Target: the tail assembly chaperone from Methylomagnum ishizawai, or possibly one domain of it.

Target sequence: MSEPKITLKPESGETTVTDALGRRLALRKPGRVRSFKFFEALGAQASVNPMCVQMFQFALFLTAIDGKPVEPCHTLIDMEALADVLGDEGCGAIDRAAQEAWGQSQEEALTAAIKKWRAMLDSGKPLGS

Starting binder sequence: SEEDEEGLSPEERRELRIKRAILANIAIFAGQLMQALEVADDEDKPRIEEKLRQAMREARALQ

Predicted structure:
Amino acid sequence: MSEPKITLKPESGETTVTDALGRRLALRKPGRVRSFKFFEALGAQASVNPMCVQMFQFALFLTAIDGKPVEPCHTLIDMEALADVLGDEGCGAIDRAAQEAWGQSQEEALTAAIKKWRAMLDSGKPLGS
Amino acid sequence: SEEDEEGLSPEERRELRIKRAILANIAIFAGQLMQALEVADDEDKPRIEEKLRQAMREARALQ
């Protein structure tokens, strides 16, 4: 008898976590366009505020609670309402699970993009001259 | 860097550090927008590009 070494490559970037209240939270690694739509919903001012991004980043990952699909948040008000449903127990569980599952790869990819941004910023072009 | 802070008053150091933090936060946001732009379809591209242009204007205004 051998335990199969089936390292299933399930659809990449999905995981689940059970929070301290016993809720099963389904998470998905966000694609780059989903990340943009999260920032659109958060709003321009909050998107450049790391405290706001950290406070609401659970909305970037969460896809279902106890098997019931969660609708995408379209506004900051939607995110606040969902945060109230999740509480510290839900939001904290999501943050820890997403960091464990995807934190390093997201940080590495973002670092490369930031480097490109800074090169563009440094290249500067004169305004209308 | 510590060289840039030499000779600055405490208030000037605080202002420099705040400016650097804002620029860093803009860079993070813009980096994510650039990642999205690489894979966005035509429906999403104009909105992503507009936000990138705004981020560039804001960053250059702070320098």
């Amino acid at each position: 008898m051998s335990e199969p070494k089936i390292t299933l490559k399930p659809e990449s970037g999905e995981t689940t976590v059970t929070d301290a209240l016993g809720r099963r939270l389904a998470l998905r690694k966000p694609g780059r366009v989903r990340s943009f739509k999260f920032f659109e919903a958060l709003g321009a001012q909050a998107s450049v505020n790391p405290m706001c991004v950290q406070m609401f980043q659970f909305a970037l990952f969460l896809t279902a609670i106890d098997g019931k699909p969660v609708e995408p948040c379209h506004t900051l008000i939607d995110m606040e309402a969902l945060a109230d449903v999740l509480g510290d127990e839900g939001c904290g569980a999501i943050d820890r699970a997403a960091q464990e599952a995807w934190g390093q790869s997201q940080e590495e990819a973002l670092t490369a993009a930031i480097k490109k941004w800074r090169a563009m910023l440094d290249s500067g072009k004169p305004l209308g001259s | 860097s510590e060289e840039d802070e030499e000779g600055l008053s405490p208030e000037e150091r605080r202002e420099l550090r705040i400016k650097r933090a804002i620029l860093a936060n803009i860079a993070i946001f813009a980096g994510q927008l650039m990642q999205a732009l690489e894979v966005a379809d035509d429906e999403d591209k104009p909105r992503i590009e507009e936000k990138l242009r705004q981020a560039m204007r804001e960053a250059r205004a702070l320098q």

All structures and binding outcomes described here were computed, and none was measured in an experiment.

## Step 1: F29Y and A59H

Substituting F29Y and A59H into the starting binder raised predicted affinity, and the pair became part of the template, the best design so far. Y29, in the binder's first helix, kept the phenylalanine's packing against target F39, S47 and V48. H59, in the second, lay against target L121 as alanine had. Elsewhere, binder Q35 lost target L110, and binder R60 lost target G124 and a hydrogen bond to the M120 backbone. These contacts did not explain the gain.

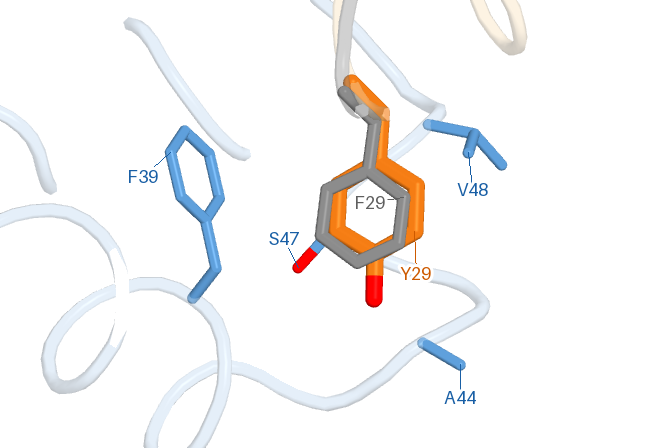
F29Y beside target F39, A44, S47 and V48, with the old side chain gray, the new one orange and target residues blue. Each close-up shows one of several predicted models, with close polar atoms joined by dashes; the description keeps to bonds found in a majority of the models.

## Step 2: N25S and G31I

Together, N25S and G31I were predicted to be severely damaging, and the template stayed unchanged. Binder N25 had rested on target P50, while G31 had grazed target L110, A113 and I114. The variant could not be placed reliably on the target. A branched isoleucine may have crowded the space glycine left open, although the serine could also have contributed.

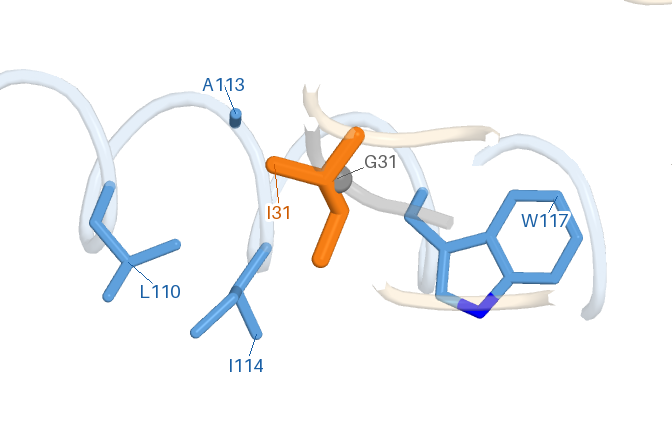
G31I with target L110, A113, I114 and W117.

## Step 3: N25G

N25G alone was predicted to boost binding and was carried forward. The asparagine's contact with target P50 gave way to a faint one between glycine and target V48. Binder Q35 exchanged its hydrogen bond to the target's A109 backbone for a backbone hydrogen bond with target R32, and binder R60 left target L121. Removing a polar side chain may have let the helix settle more comfortably against a nonpolar patch.

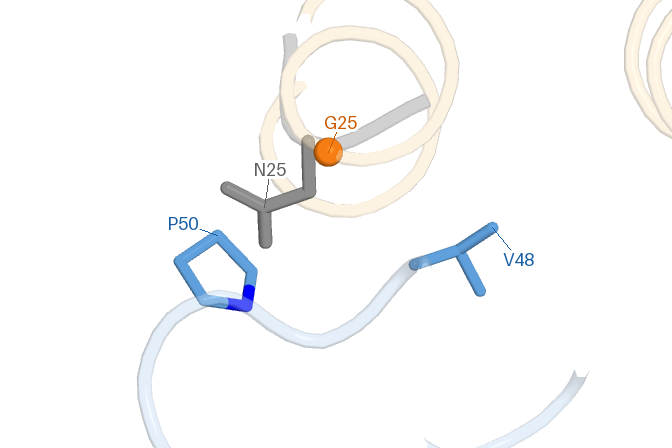
N25G near target V48 and P50.

## Step 4: A27Y, G31A and M56R

Predicted affinity was much lower with A27Y, G31A and M56R, so none was kept. Binder Y27 retained the alanine's contact with target W117 and added R118, and A31 pressed on target A113 and I114, where glycine had only brushed the surface. Binder R56 kept target L121 and hydrogen-bonded to the K125 backbone, but gave up the methionine's packing on W117 and M120. Binder I28 also lost target I114. Trading nonpolar packing for a charged group was a plausible cost, as was crowding at 27 and 31.

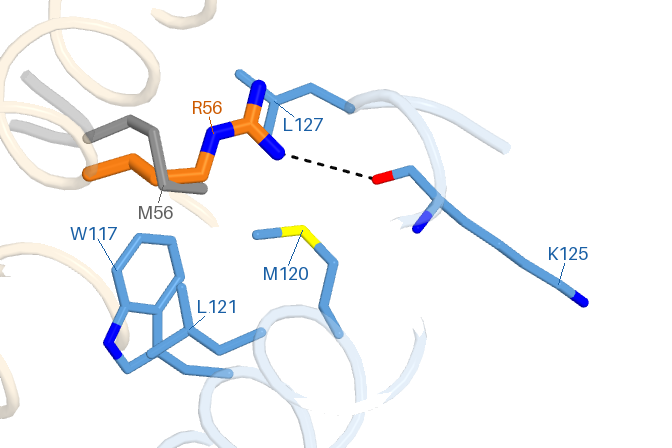
M56R among target W117, M120, L121, K125 and L127.

## Step 5: A27V and A36Q

The combination of A27V and A36Q was predicted to diminish binding sharply and was set aside. Binder A27 had sat against target W117, and A36 had contacted target R32 in the starting design. No dependable model of the new complex emerged. Both substitutions enlarged an alanine, and valine also suits helices less well, but their effects could not be separated.

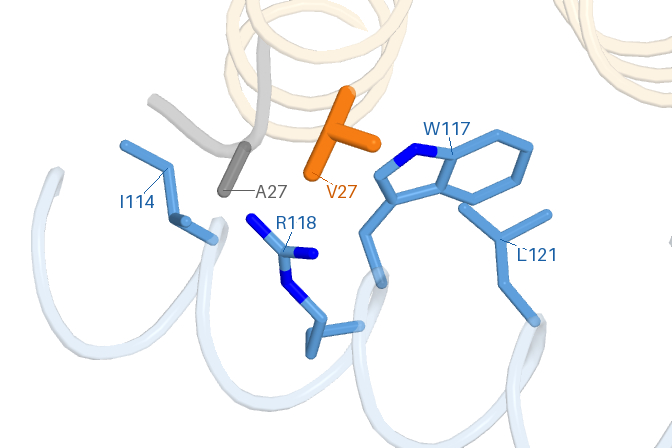
A27V with target I114, W117, R118 and L121.

## Step 6: R47H

R47H by itself gave far lower predicted affinity, and the template kept arginine. In the binder's second helix, R47 had lain against target F36 and E40 and formed a salt bridge with the glutamate. With histidine, the binding arrangement became uncertain. Being shorter and mostly uncharged, histidine probably could not replace an arginine that both covered the ring and reached the acid.

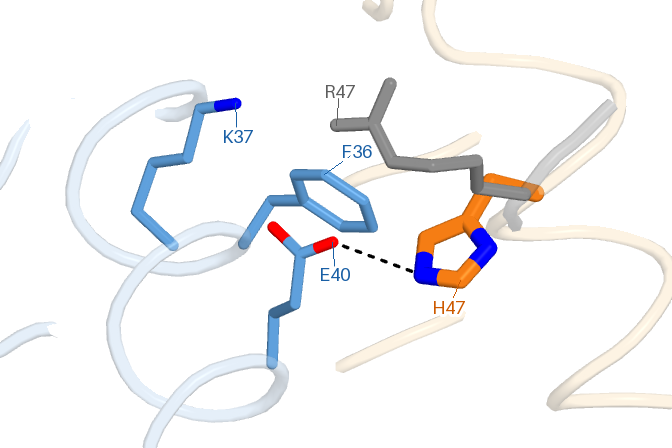
R47H beside target F36, K37 and E40.

## Step 7: E38V and D44E

E38V with D44E was predicted to be highly damaging and was not adopted. Binder E38 had formed salt bridges with target R32 and K116, whereas D44 had only skimmed target V33 and K37. The variant had no trustworthy bound structure. Since D44E preserved its charge, losing the acid at 38 seemed the likelier cause.

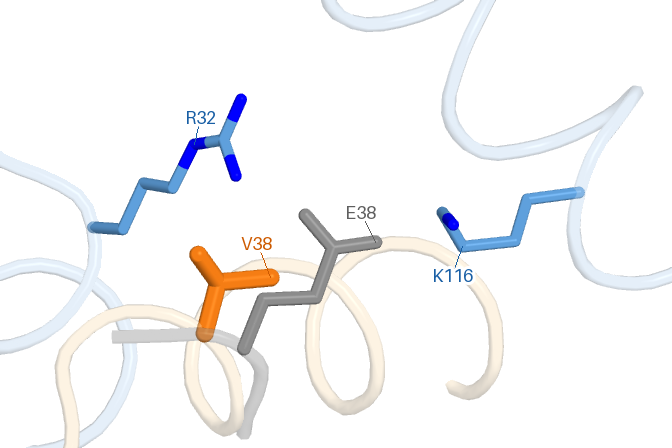
E38V near target R32 and K116, with the variant laid onto the earlier design's pose.

## Step 8: A21F, Q32H and M34L

A21F, Q32H and M34L were predicted to be advantageous as a group, and all entered the template. Binder A21 had made no consistent contact, but F21 reached target P50 and M51. Binder H32 kept the glutamine's contact with target F39 and added L110, while L34 took over the methionine's place against target K116, W117 and M120.

Binder E49 and L52 gained packing on target L127 and W117, respectively, and Q35 returned to its hydrogen bond with the target's A109 backbone. Binder A27 and I28 loosened from target W117 and I114. Wider coverage of nonpolar surface may have driven the gain, though no single substitution could be credited.

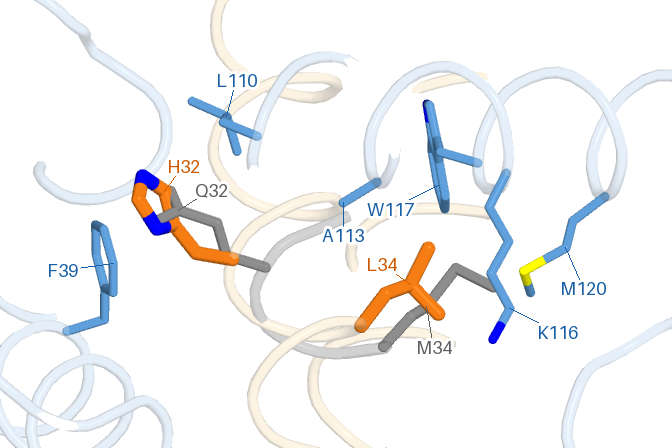
M34L and Q32H with target F39, L110, A113, K116, W117 and M120.

## Step 9: A27E, I48T and E49S

With A27E, I48T and E49S, predicted affinity fell steeply, leaving the template as it was. Binder A27 had been close to target I114 and W117, I48 had packed against target F36, and E49 against target L127. The variant found no convincing position on the target. Charge beside nonpolar residues at 27, or smaller polar side chains at 48 and 49, could each have been responsible.

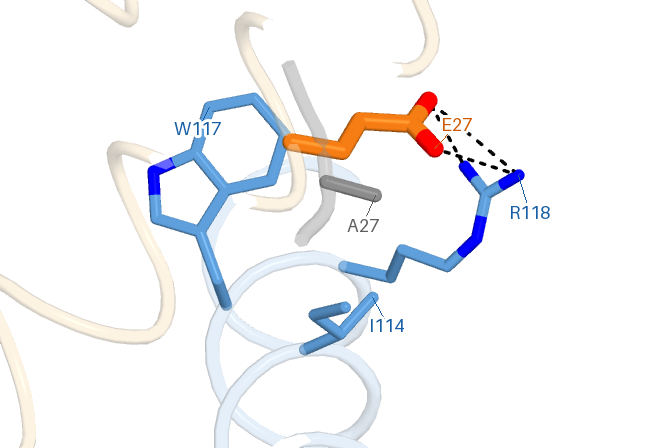
A27E near target I114, W117 and R118.

## Step 10: G25V

The single substitution G25V was predicted to diminish binding greatly, so glycine stayed. Valine packed against target V48 and P50, which glycine had only grazed, but binder F21 lost target M51. The added bulk may have propped this end of the helix away from the target. As with asparagine in step 3, a side chain here made more local contact yet fared worse than glycine.

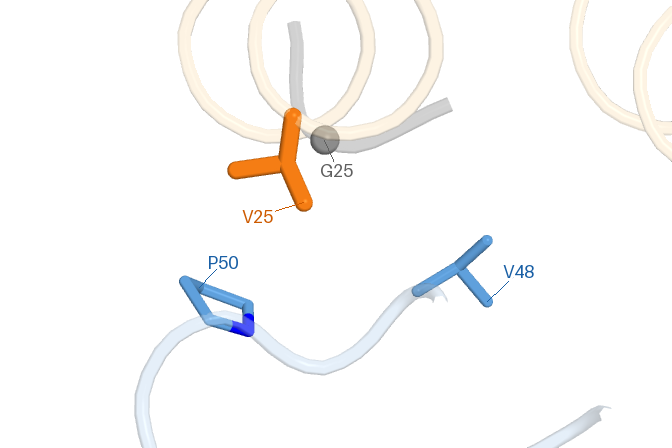
G25V beside target V48 and P50.

## Step 11: F21Y

F21Y was predicted to be tolerated, with affinity about level, and the template retained phenylalanine. The tyrosine still lay on target P50 and formed hydrogen bonds with target N49 and the M51 backbone, but no longer packed on M51. The new bonds may merely have offset the lost packing and the cost of taking a hydroxyl out of water.

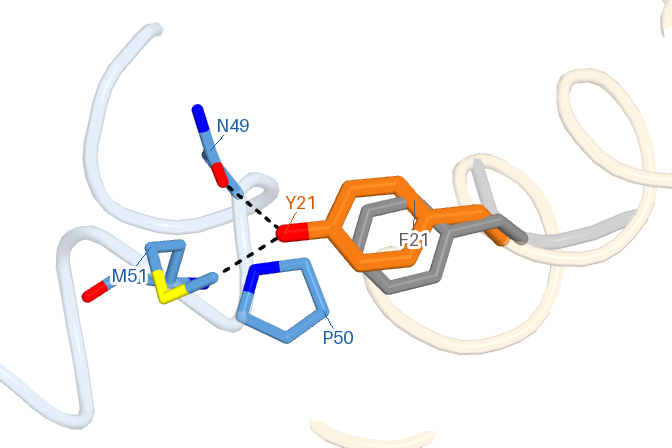
F21Y with target N49, P50 and M51.

## Step 12: R60H

Predicted affinity was essentially unchanged by R60H, which was not carried forward. Near the end of the binder's second helix, arginine had just reached target G124, and histidine just reached target L121. The exchange that was so costly at 47 probably mattered little here because this arginine was barely engaged.

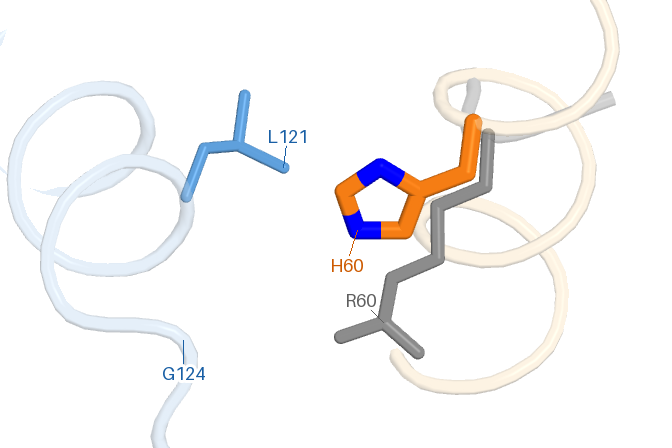
R60H near target L121 and G124.

## Step 13: G25L, L33F and A36E

G25L, L33F and A36E together were predicted to be very damaging and were dropped. Binder G25 had lain near target V48 and P50, L33 had packed on target F36, and A36 had brushed target R32, V33 and F36. The modelled complex was too uncertain to show new contacts. Crowding at 25 would fit step 10, but all three side chains had grown.

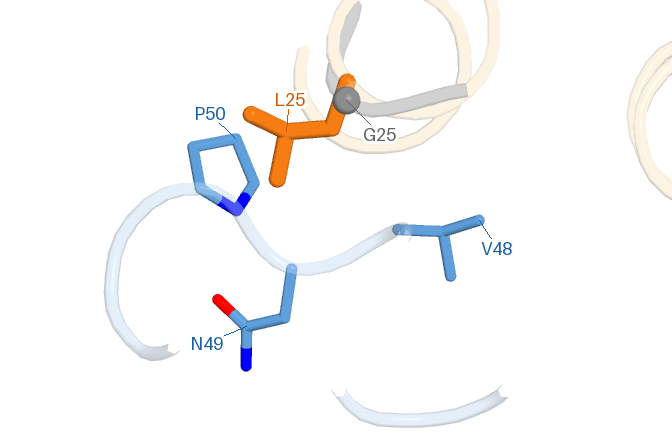
G25L near target V48, N49 and P50, with the variant laid onto the earlier design's pose.

## Step 14: A55R

A55R left predicted affinity about the same, and the template kept alanine. The arginine packed on target W117, which alanine had scarcely reached, and binder A36 gained contact with target F36. The position evidently had room for a long side chain, but the extra contact brought no clear benefit.

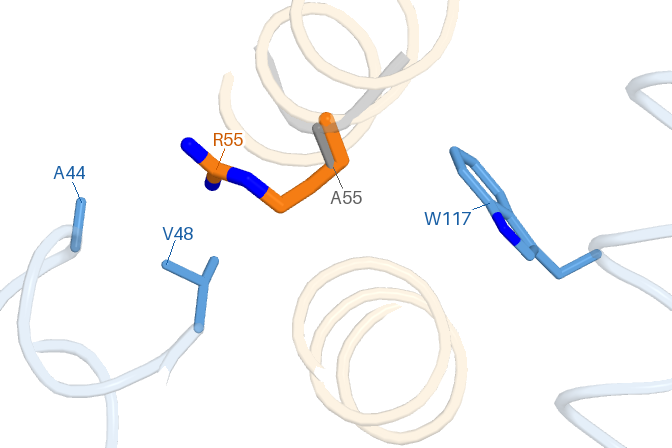
A55R with target A44, V48 and W117.

## Step 15: H32Y, L34K and Q35E

Much lower predicted affinity followed H32Y, L34K and Q35E, and none was retained. Binder H32 had packed on target F39 and L110, and L34 on target K116, W117 and M120. Binder Q35 had contacted target R32 and A113 and hydrogen-bonded to the A109 backbone. No reliable bound arrangement remained. Lysine would bring positive charge next to target K116, and glutamate cannot donate a side-chain hydrogen bond to a backbone carbonyl. Either, or the larger ring at 32, may have hurt.

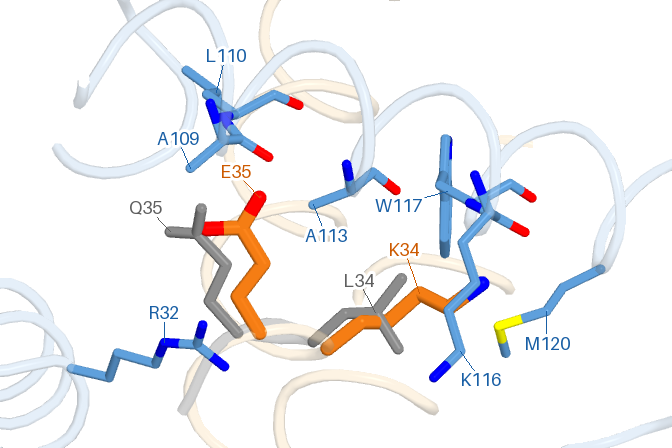
Q35E and L34K with target R32, A109, L110, A113, K116, W117 and M120, the variant laid onto the earlier design's pose.

## Step 16: E38F and E49R

E38F and E49R were predicted to diminish binding, and the template was left unchanged. Binder F38 made no lasting contact, forfeiting the glutamate's salt bridges with target R32 and K116, while R49 packed on target L127 as E49 had. The missing salt bridges were the likelier explanation, in line with step 7, although neither step changed position 38 alone.

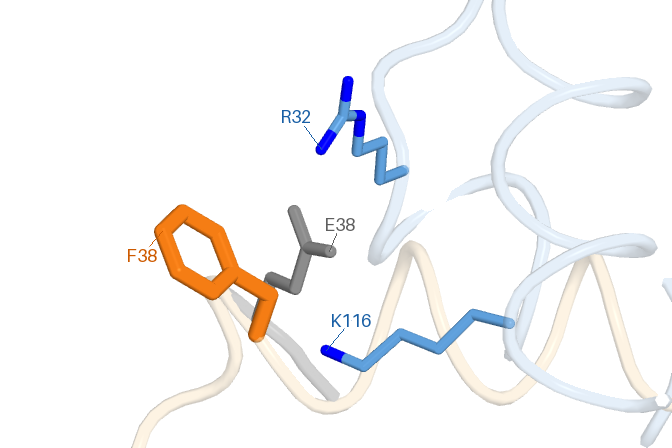
E38F beside target R32 and K116.

## What the predictions favored

The best design was the template from step 8, carrying A21F, N25G, F29Y, Q32H, M34L and A59H. Its interface was modelled with confidence, and its predicted affinity was far higher than the starting binder's.

Final binder sequence: SEEDEEGLSPEERRELRIKRFILAGIAIYAGHLLQALEVADDEDKPRIEEKLRQAMREHRALQ

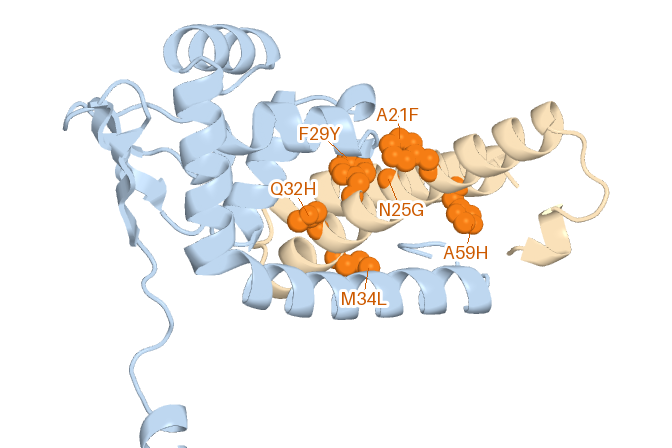
The whole final complex, with the target pale blue, the binder pale orange and side chains that differ from the start as orange spheres.

The predictions favored broad packing on the target's nonpolar and aromatic residues. Binder L33, I48 and K51 covered target F36, while A30, L34, L52 and M56 gathered around target W117, with L34 and M56 also reaching M120. Rings suited binder positions 29 and 32 against target F39, and 59 against target L121. Either phenylalanine or tyrosine served at 21, over target P50.

Among polar contacts, the clearest preference was arginine at binder 47, paired with target E40. Substitutions made in groups also argued for glutamate at 38, facing target R32 and K116, and glutamine at 35, bonded to the target's A109 backbone.

Glycine was favored at binder 25. Every variant that enlarged 27, 31 or 36, or put a positive charge at 34 or 56, had much lower predicted affinity, so such changes looked best avoided, though none was tested alone. Positions 55 and 60 accepted the substitutions tried there without a predicted gain.